Mutating an antibody Fv against 8-oxo-dGTP diphosphatase

A tryptophan on a helix was the most distinctive residue of this site on 8-oxo-dGTP diphosphatase from Gammaproteobacteria. Around it lay glutamates, leucines, a serine, a short loop containing a proline, and aromatic side chains from nearby strands.

The target had this sequence: MKTIHAVAGILMRNSRLLVAERPKGKPYSGFWEFPGGKIEQNESGESALKRELQEELGIEVMAASHLFDHTYSYPDKIVHLEIWLVAEFSGEPKSLENQAIQWLTREEILSLPLLEGNWPVMDKLVSIF

The starting binder was this antibody Fv: VH: EVQLVESGPGLVKPSETLSLTCTVSRFSIDDDYWTWIRQPPGKGLEWIGGIFPGGMTYYSSWAKSRVTISVDTSKNQFSLKLSSVTAADTAVYYCARLLFGPGKKQGAFDLWGQGTLVTVSS VL: DIQMTQSPSSLSASVGDRVTITCQSIKSLIRKLLGWYQQKPGKAPKLLIYEASKLQSGVPSRFSGSGSGTDFTLTISSLQPEDFATYYCAGLYLPPYRITFGQGTKVEIK

Computed backbone of the complex, before any changes:
């Protein structure tokens, strides 16, 4: 069974979090997730976070801190996800990969069809904040 | 007015495949969670599985090995195939919409088909 | 598998009685994604209560729902002759978008 290491960024503004919809034509199209991506070979989680958020959203991460890890088992793979708080960034987040993005309250996010592994992340975020 | 209609053969022979189609009218099948539920005679409701319009499917544990649910958005239909049937698969089969999404009544089966009896018999 | 246990299996009551039906989930329904449904013989189920406590449009106010976590309750404050039916709870579990029905409660009028 394959294990994938990935990062996700928690961006907060006015009590809202930034979430992204997986675009049409991709696996899990129409499901929502926190923005991020795979950690590449010889890449730290922080470096992966900065690279992925630049590529997907066009922002420069100025300050980030690791919050927690979460491992979720899908039928075909195990995903080890590092959750990072993006405390400071420059630029306005924009959809650069055809994903819809929205700033949503916690209640609004809980009404979305989240990617399965993001449900436990929401549970842990509530217990921290 | 009937908005979800189940169609397909009412009699299926053992070991064959049960095949049903749900036709959705007056609503687009382009979001929400579209599900199949069955009820054996005199027994309770049993969830079989469901499909999101993007193609992701989820099944009850017993259904995973025998059930395929699919959607055809161009026909506004979704379907159920249940293989290798036995007499235990005799039931009324319902299609139903489960609302899910921002601003909706969360996790509610708000629309149901009238149900169709499928009998498994030689 | 996640189980949903409904109690009682059946009950008899008189018109005007208060009826209480309970539903217990082994796994917590943190988001309260639990619905209550009424089914009459030969008919499809009808939604009464969604999100544990919210009344569906067109459903009489004598129906109410409560609960959170693992324990949920449907109450009919004053039973009417048209309330003779079987009642089901159903929970949506996240993840992995799984639904489980309770086994049902048959309400018979004395």
């Amino acid at each position: 069974m394959k294990t994938i290491h990935a990062v996700a960024g928690i961006l907060m503004r006015n009590s809202r979090l930034l979430v992204a919809e997986r675009p049409k034509g991709k696996p899990y199209s129409g499901f929502w997730e926190f923005p991020g991506g795979k950690i590449e070979q010889n890449e730290s989680g922080e470096s992966a976070l900065k690279r992925e958020l630049q590529e997907e959203l066009g922002i420069e991460v100025m300050a980030a801190s690791h919050l927690f890890d979460h491992t979720y088992s899908y039928p075909d793979k195990i995903v080890h996800l590092e959750i990072w708080l993006v405390a400071e960034f420059s630029g306005e987040p924009k959809s650069l990969e055809n994903q819809a993005i929205q700033w949503l309250t916690r209640e609004e996010i809980l009404s979305l069809p989240l990617l399965e592994g993001n449900w436990p992340v929401m549970d842990k975020l509530v217990s921290i904040f | 007015e009937v908005q979800l209609v189940e169609s397909g053969p009412g009699l299926v022979k053992p070991s064959e495949t049960l095949s049903l189609t749900c036709t959705v009218s007056r609503f687009s099948i382009d979001d929400d969670y579209w599900t199949w539920i069955r009820q054996p005679p005199g027994k309770g409701l049993e969830w079989i599985g469901g499909i999101f319009p993007g193609g992701m499917t989820y099944y009850s544990s017993w259904a995973k090995s025998r059930v395929t649910i699919s959607v055809d958005t161009s026909k506004n239909q979704f379907s159920l195939k249940l293989s290798s049937v036995t007499a235990a698969d005799t039931a009324v089969y319902y299609c139903a919409r489960l609302l899910f999404g921002p601003g909706k009544k969360q996790g509610a089966f708000d629309l149901w088909g009238q149900g169709t009896l499928v009998t498994v018999s030689s | 598998d996640i189980q949903m246990t409904q109690s009682p299996s059946s009950l008899s009551a008189s018109v005007g009685d208060r009826v209480t039906i309970t539903c217990q989930s082994i796994k917590s329904l943190i988001r309260k994604l639990l619905g209550w449904y009424q089914q009459k013989p030969g008919k499809a189920p009808k939604l009464l209560i969604y999100e544990a406590s919210k009344l569906q449009s067109g459903v009489p106010s004598r129906f109410s729902g409560s609960g959170s976590g693992t324990d949920f309750t449907l109450t009919i404050s004053s039973l009417q002759p048209e309330d003779f039916a079987t009642y089901y709870c159903a929970g949506l579990y996240l993840p992995p978008y799984r639904i489980t029905f309770g086994q049902g409660t048959k309400v018979e009028i004395k």

All structures and binding outcomes described here were computed, not measured. Binder residues carry HC for the heavy chain or LC for the light chain, and residues without either label belong to the target. Numbering runs sequentially along each chain and follows no antibody scheme.

Introducing HC F52Y/Y58E with LC R31V was predicted to lower binding sharply. In the starting design, two CDR-H2 rings shared the target's Phe31, with HC Phe52 also touching Pro113 and HC Tyr58 lying against Glu116 and hydrogen-bonding to it. LC Arg31, in CDR-L1, rested on Leu110 and Trp119. The variant could not be placed reliably. A glutamate facing Glu116 may have been repelled, but this step did not separate the three mutations, and the starting design remained the current lead.

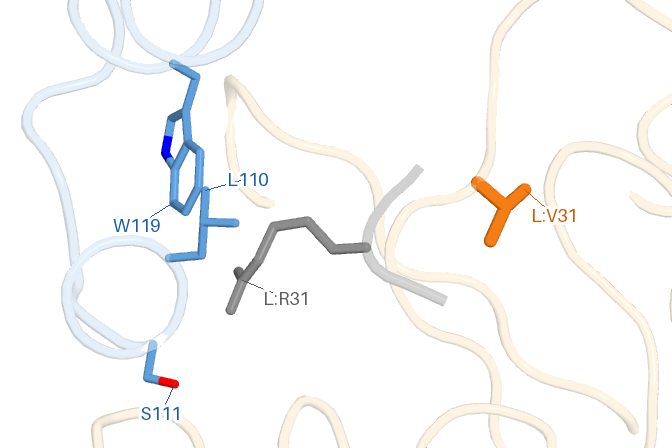
LC R31V is laid onto the earlier pose near Leu110, Ser111 and Trp119, with the old side chain gray, the new one orange and target residues blue. These views use one predicted model apiece and draw its polar contacts as dashes; the discussion ignores those that don't recur across predictions.

The computed verdict on HC F52M was much weaker binding. The phenyl ring had lain against Phe31 and Pro113, and with methionine no dependable complex emerged. Methionine is nonpolar but flexible and lacks a flat face, so hydrophobicity alone was apparently not enough beside these target rings.

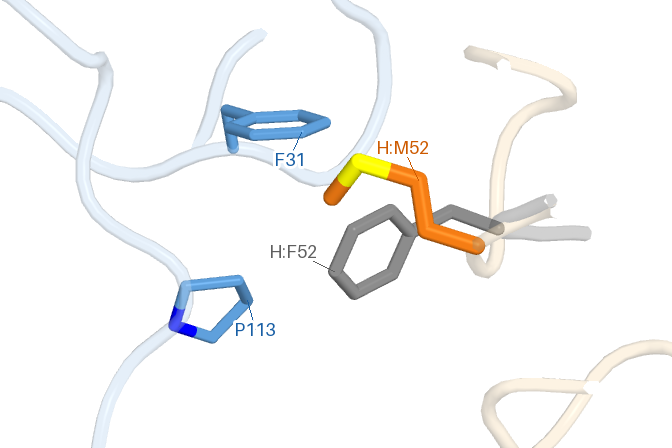
HC F52M is overlaid on the earlier pose beside Phe31 and Pro113.

By the model's reckoning, the variant combining HC G101F with LC I30V/P95N was a far weaker binder than the current lead. HC Gly101, in CDR-H3, had formed a main-chain hydrogen bond with the backbone of Ser111. LC Pro95, in CDR-L3, had nestled among Tyr72, Glu116 and Trp119, while LC Ile30 had made no lasting contact. The new arrangement was uncertain. Crowding at the glycine and a polar amide among the aromatic rings were both plausible causes.

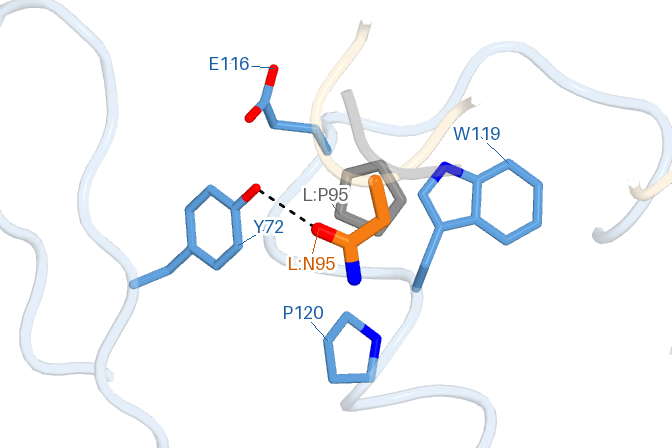
LC P95N is shown with Tyr72, Glu116, Trp119 and Pro120.

Introducing HC G54Y was expected to lower binding. This CDR-H2 glycine had only grazed Ser29, and the tyrosine variant had no well-defined position on the target. So faint a contact did not explain the loss, although a large ring may have been hard to fit beside the target's loop.

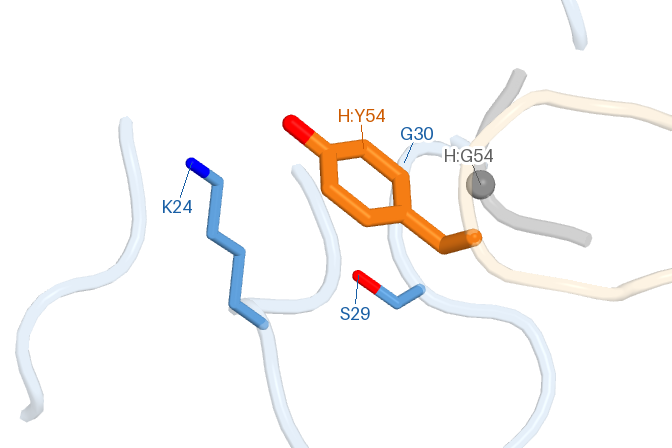
HC G54Y is shown near Lys24, Ser29 and Gly30.

For LC Y97Q, the verdict was a steep fall in predicted binding. This CDR-L3 tyrosine had contacted Phe31, Pro113, Glu116 and Trp119, with hydrogen bonds to Trp119 and the backbone of Leu114. The glutamine variant gave no trustworthy structure. An amide can donate and accept hydrogen bonds, but it probably lacked the reach and broad packing surface of the phenol.

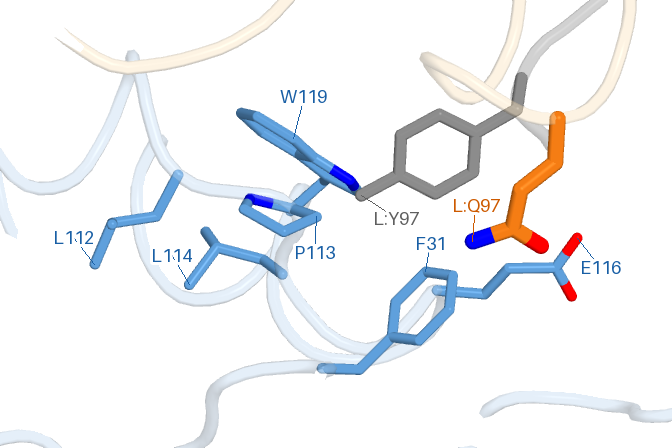
LC Y97Q appears among Phe31, Pro113, Leu114, Glu116 and Trp119.

The model rated the LC Y97V variant far below the current lead and left its placement unresolved. Valine is short, branched and without a polar group. It presumably could neither span the surface from Phe31 to Trp119 nor replace the tyrosine's hydrogen bonds.

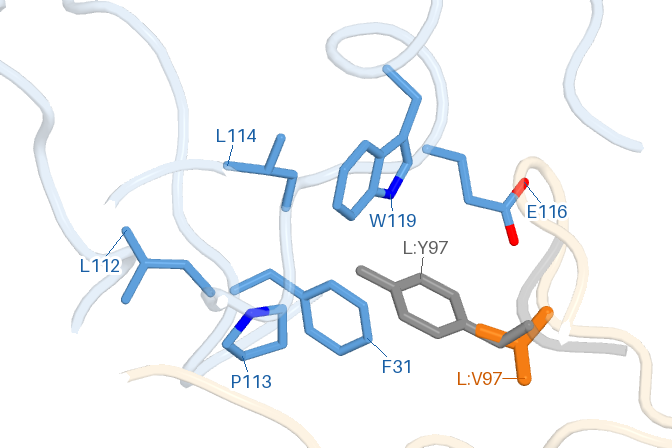
LC Y97V is laid onto the earlier pose among Phe31, Leu114, Glu116 and Trp119.

Introducing LC L94F was predicted to weaken binding greatly. The CDR-L3 leucine had leaned on Trp119, and the variant could not be positioned with confidence. Although aromatic rings often pair well with tryptophan, the space here may have been too tight for a larger, rigid side chain.

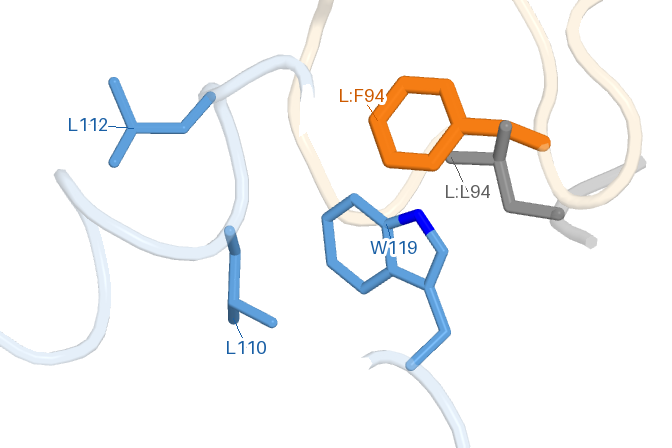
LC L94F is shown with Leu110, Leu112 and Trp119.

The computed verdict on LC Y97L was much poorer binding. No reliable interface replaced the tyrosine's contacts around Leu114 and Trp119. Leucine offered more nonpolar bulk than valine, but neither a ring nor a hydroxyl. Taken with the glutamine result, this suggested that the position needed aromatic packing and hydrogen bonding together.

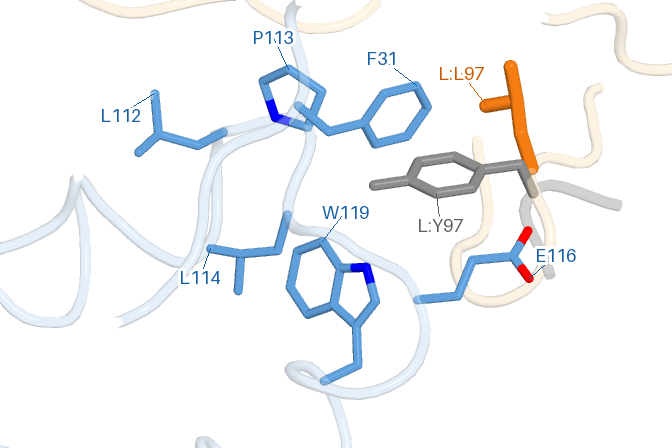
LC Y97L appears with Phe31, Pro113, Leu114, Glu116 and Trp119.

By the model's estimate, HC F52Y with LC L94I/P95V gave a far weaker binder than the current lead, which was still the starting design. The mutations altered the ring on Phe31 and Pro113 along with the neighbouring CDR-L3 residues on Trp119, and the resulting pose was indeterminate. Losing the proline may have loosened the loop, but no single mutation could be blamed from this step.

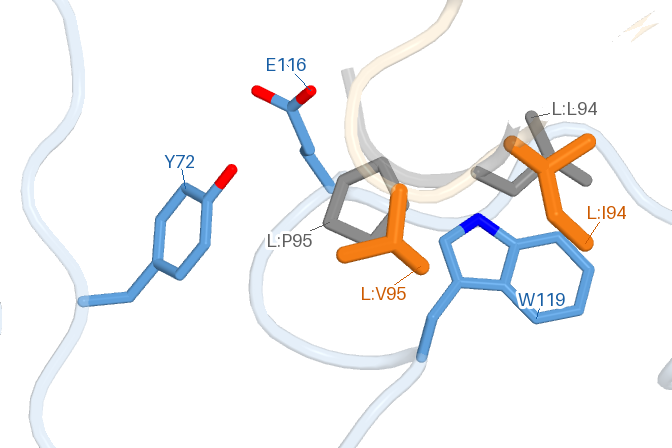
LC L94I/P95V is shown beside Tyr72, Glu116 and Trp119.

Introducing HC P102I was predicted to raise binding substantially. The CDR-H3 proline had touched only Leu112. Isoleucine kept that contact, extended to Leu104 and Glu108, and made a backbone hydrogen bond to Ser111. Its branched hydrocarbon probably covered the leucine patch more fully, and replacing proline also freed a main-chain NH. This variant became the current lead.

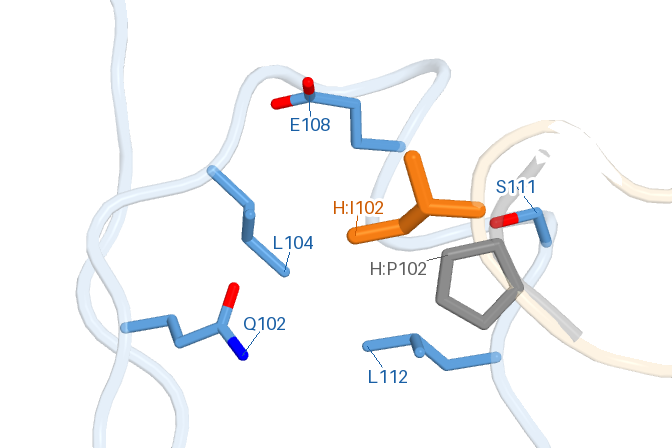
HC P102I is shown with Leu104, Glu108, Ser111 and Leu112.

The verdict on HC G54N with LC R31S/L94V was improved binding in the model. HC Asn54 met Tyr28 and hydrogen-bonded to the backbone of Ser29, which glycine had merely brushed. LC Ser31 kept the contact with Leu110 but gave up the arginine's packing on Trp119 and the salt bridge it had formed with Asp123 in the current lead. LC Val94 stayed against Trp119.

Elsewhere, HC Phe100 reached Leu112, and in CDR-L2, LC Lys54 formed a salt bridge with Glu107, although LC Glu51 also came near that like charge. The smaller light-chain residues may have let the Fv settle differently, but the gain could not be assigned to any one change. All three mutations were carried forward.

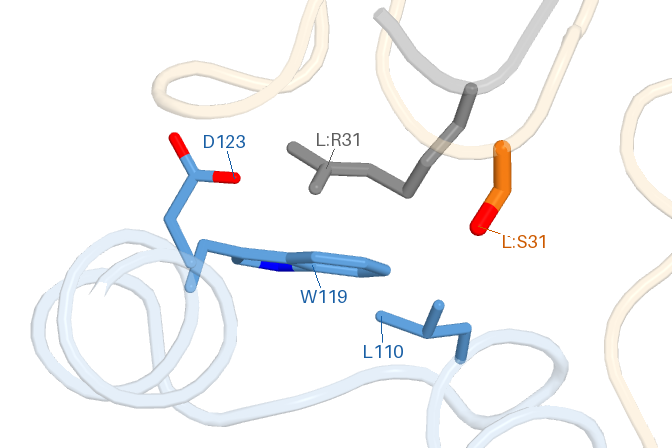
LC R31S is shown beside Leu110, Trp119 and Asp123.

By the model's reckoning, the reversion HC I102P made a much weaker binder than the current lead. Proline touched Trp32 and Leu112 but no longer reached Leu104 or Glu108. LC Ser31 also lost Leu110, and both CDR-L2 charges parted from Glu107. The isoleucine, which was retained, therefore seemed to help seat the light chain as well as its own loop.

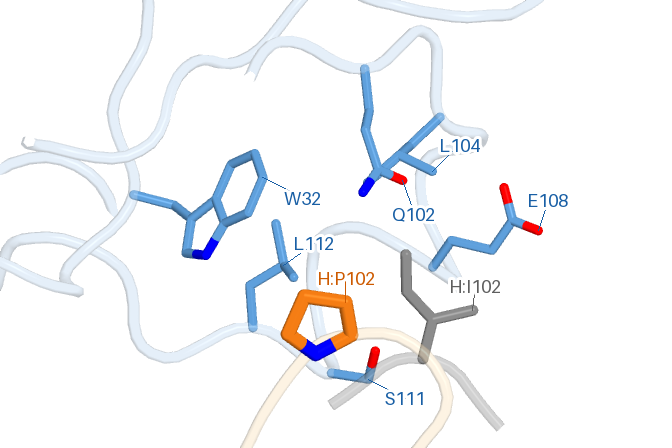
HC I102P appears with Trp32, Leu104, Glu108 and Leu112.

Introducing HC F52Y alone was expected to reduce binding severely. Phenylalanine lay on Phe31 in the current lead, whereas the tyrosine variant found no convincing fit. The only addition was a hydroxyl, which may have lacked room or a polar partner. Together with the methionine result, this pointed to a preference for a plain phenyl ring.

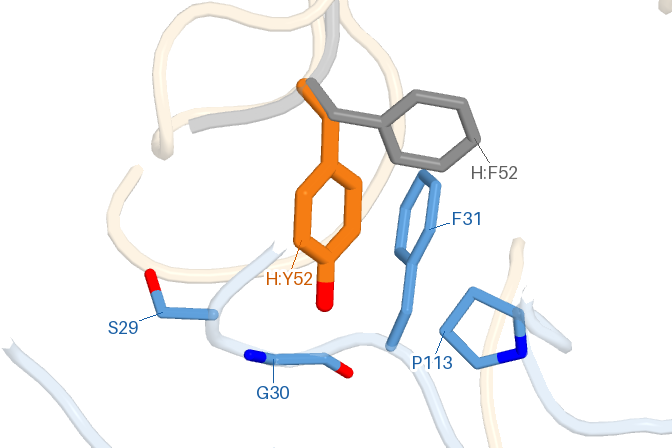
HC F52Y is overlaid on the earlier pose near Ser29, Gly30, Phe31 and Pro113.

For HC G101I, the computed verdict was a large loss of binding. The glycine's backbone hydrogen bond with Ser111 disappeared, and isoleucine made no persistent contact in return. HC Ile102 lost Glu108 and LC Lys54 lost its salt bridge with Glu107, though LC Tyr97 regained a contact with Pro113. Glycine probably allowed a close approach of the main chains that a bulky residue prevented.

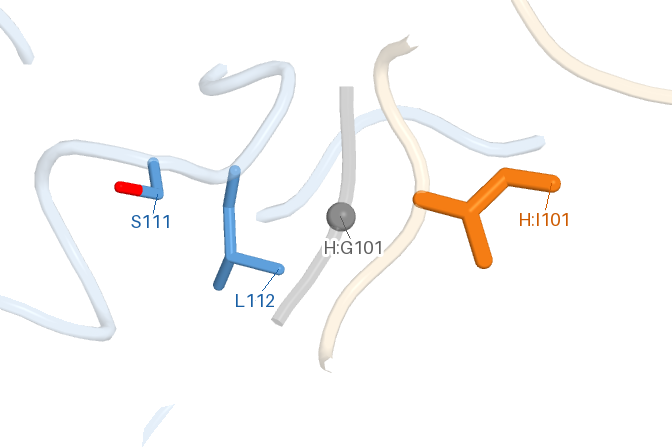
HC G101I is shown beside Ser111 and Leu112.

The model judged HC Y58H with LC S31D/P95Q a far weaker binder than the current lead. HC Tyr58 had hydrogen-bonded to Glu116, LC Ser31 had touched Leu110, and LC Pro95 had fitted against Tyr72, Glu116, Trp119 and Pro120. The variant's contacts could not be established. Histidine's shorter reach, an added negative charge near an acidic surface, and loss of the proline ring could each have contributed.

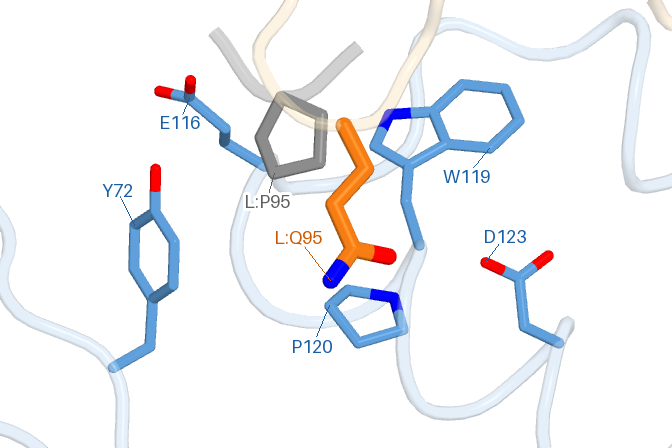
LC P95Q appears among Tyr72, Glu116, Trp119, Pro120 and Asp123.

Introducing HC Q106Y was predicted to raise binding. The CDR-H3 glutamine had contacted Ser111 and hydrogen-bonded to the backbone of Leu110, while tyrosine kept only the packing on Ser111. The contacts did not account for the gain, though a rigid ring may have lain more snugly on the helix. The mutation joined the current lead.

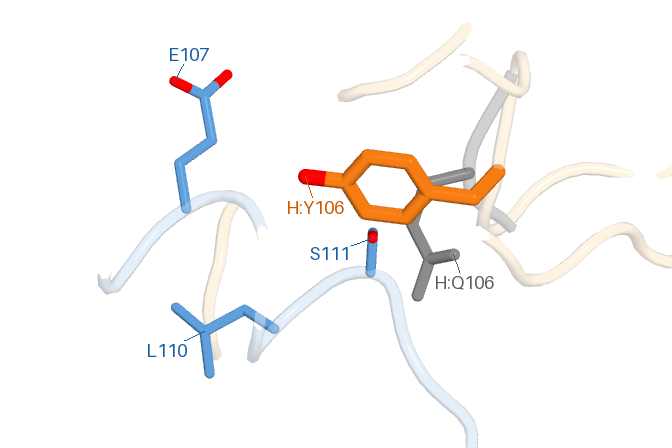
HC Q106Y is shown with Glu107, Leu110 and Ser111.

The modelled verdict on HC G101K with LC S31N/V94I was much worse binding. The replaced residues had supplied, respectively, the backbone bond to Ser111 and the contacts with Leu110 and Trp119, and the variant yielded no credible pose. Loss of the glycine was a likely cause, given the result with HC G101I, but the light-chain mutations could not be excluded.

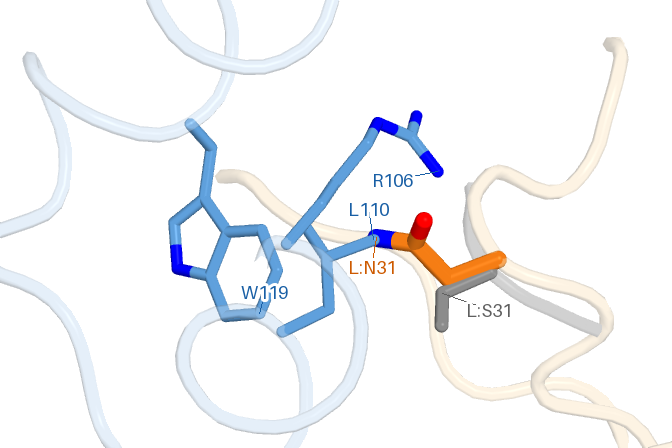
LC S31N is laid onto the earlier pose near Arg106, Leu110 and Trp119.

The best design overall carried HC G54N/P102I/Q106Y and LC R31S/L94V. It was predicted to bind far better than the starting Fv, and its interface was modelled with confidence.

Its sequence was: VH: EVQLVESGPGLVKPSETLSLTCTVSRFSIDDDYWTWIRQPPGKGLEWIGGIFPNGMTYYSSWAKSRVTISVDTSKNQFSLKLSSVTAADTAVYYCARLLFGIGKKYGAFDLWGQGTLVTVSS VL: DIQMTQSPSSLSASVGDRVTITCQSIKSLISKLLGWYQQKPGKAPKLLIYEASKLQSGVPSRFSGSGSGTDFTLTISSLQPEDFATYYCAGLYVPPYRITFGQGTKVEIK

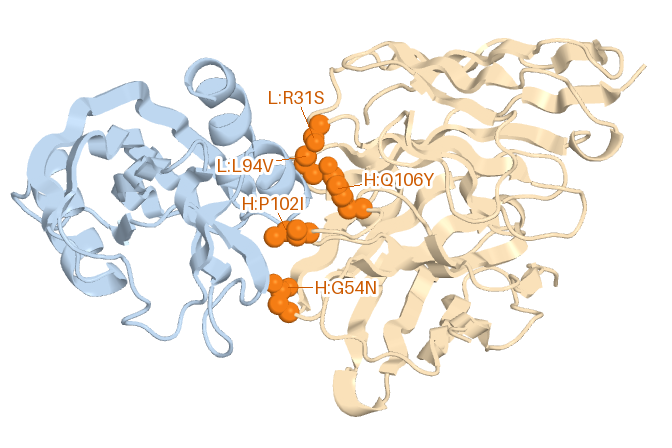
The final complex is shown with the target pale blue, the binder pale orange and the side chains that differ from the start as orange spheres.

The predictions favored a binder that covered Trp119 with CDR-L3 and followed the neighbouring Ser111 and leucines with CDR-H3. On the light chain, this meant LC Tyr97 for its ring and its hydrogen bonds to Leu114 and Trp119, and a modest aliphatic residue such as LC Val94. LC Pro95 also fitted there, although it was only ever changed alongside other residues. On the heavy chain, it meant HC Gly101 for backbone pairing with Ser111, HC Ile102 for the nonpolar patch at Leu104 and Leu112, HC Phe52 as a plain ring on Phe31, and HC Tyr106 against Ser111.

Support was less direct for the small polar residues HC Asn54 and LC Ser31, which arrived together with LC Val94, and for HC Met56 on Tyr28 and Phe31, HC Tyr58 on Glu116, and LC Lys54 on Glu107, none of which was tested alone. The predictions argued against bulk at HC 101, proline at HC 102, large rings at HC 54 or LC 94, a hydroxyl or flexible chain at HC 52, and nonaromatic replacements for LC Tyr97.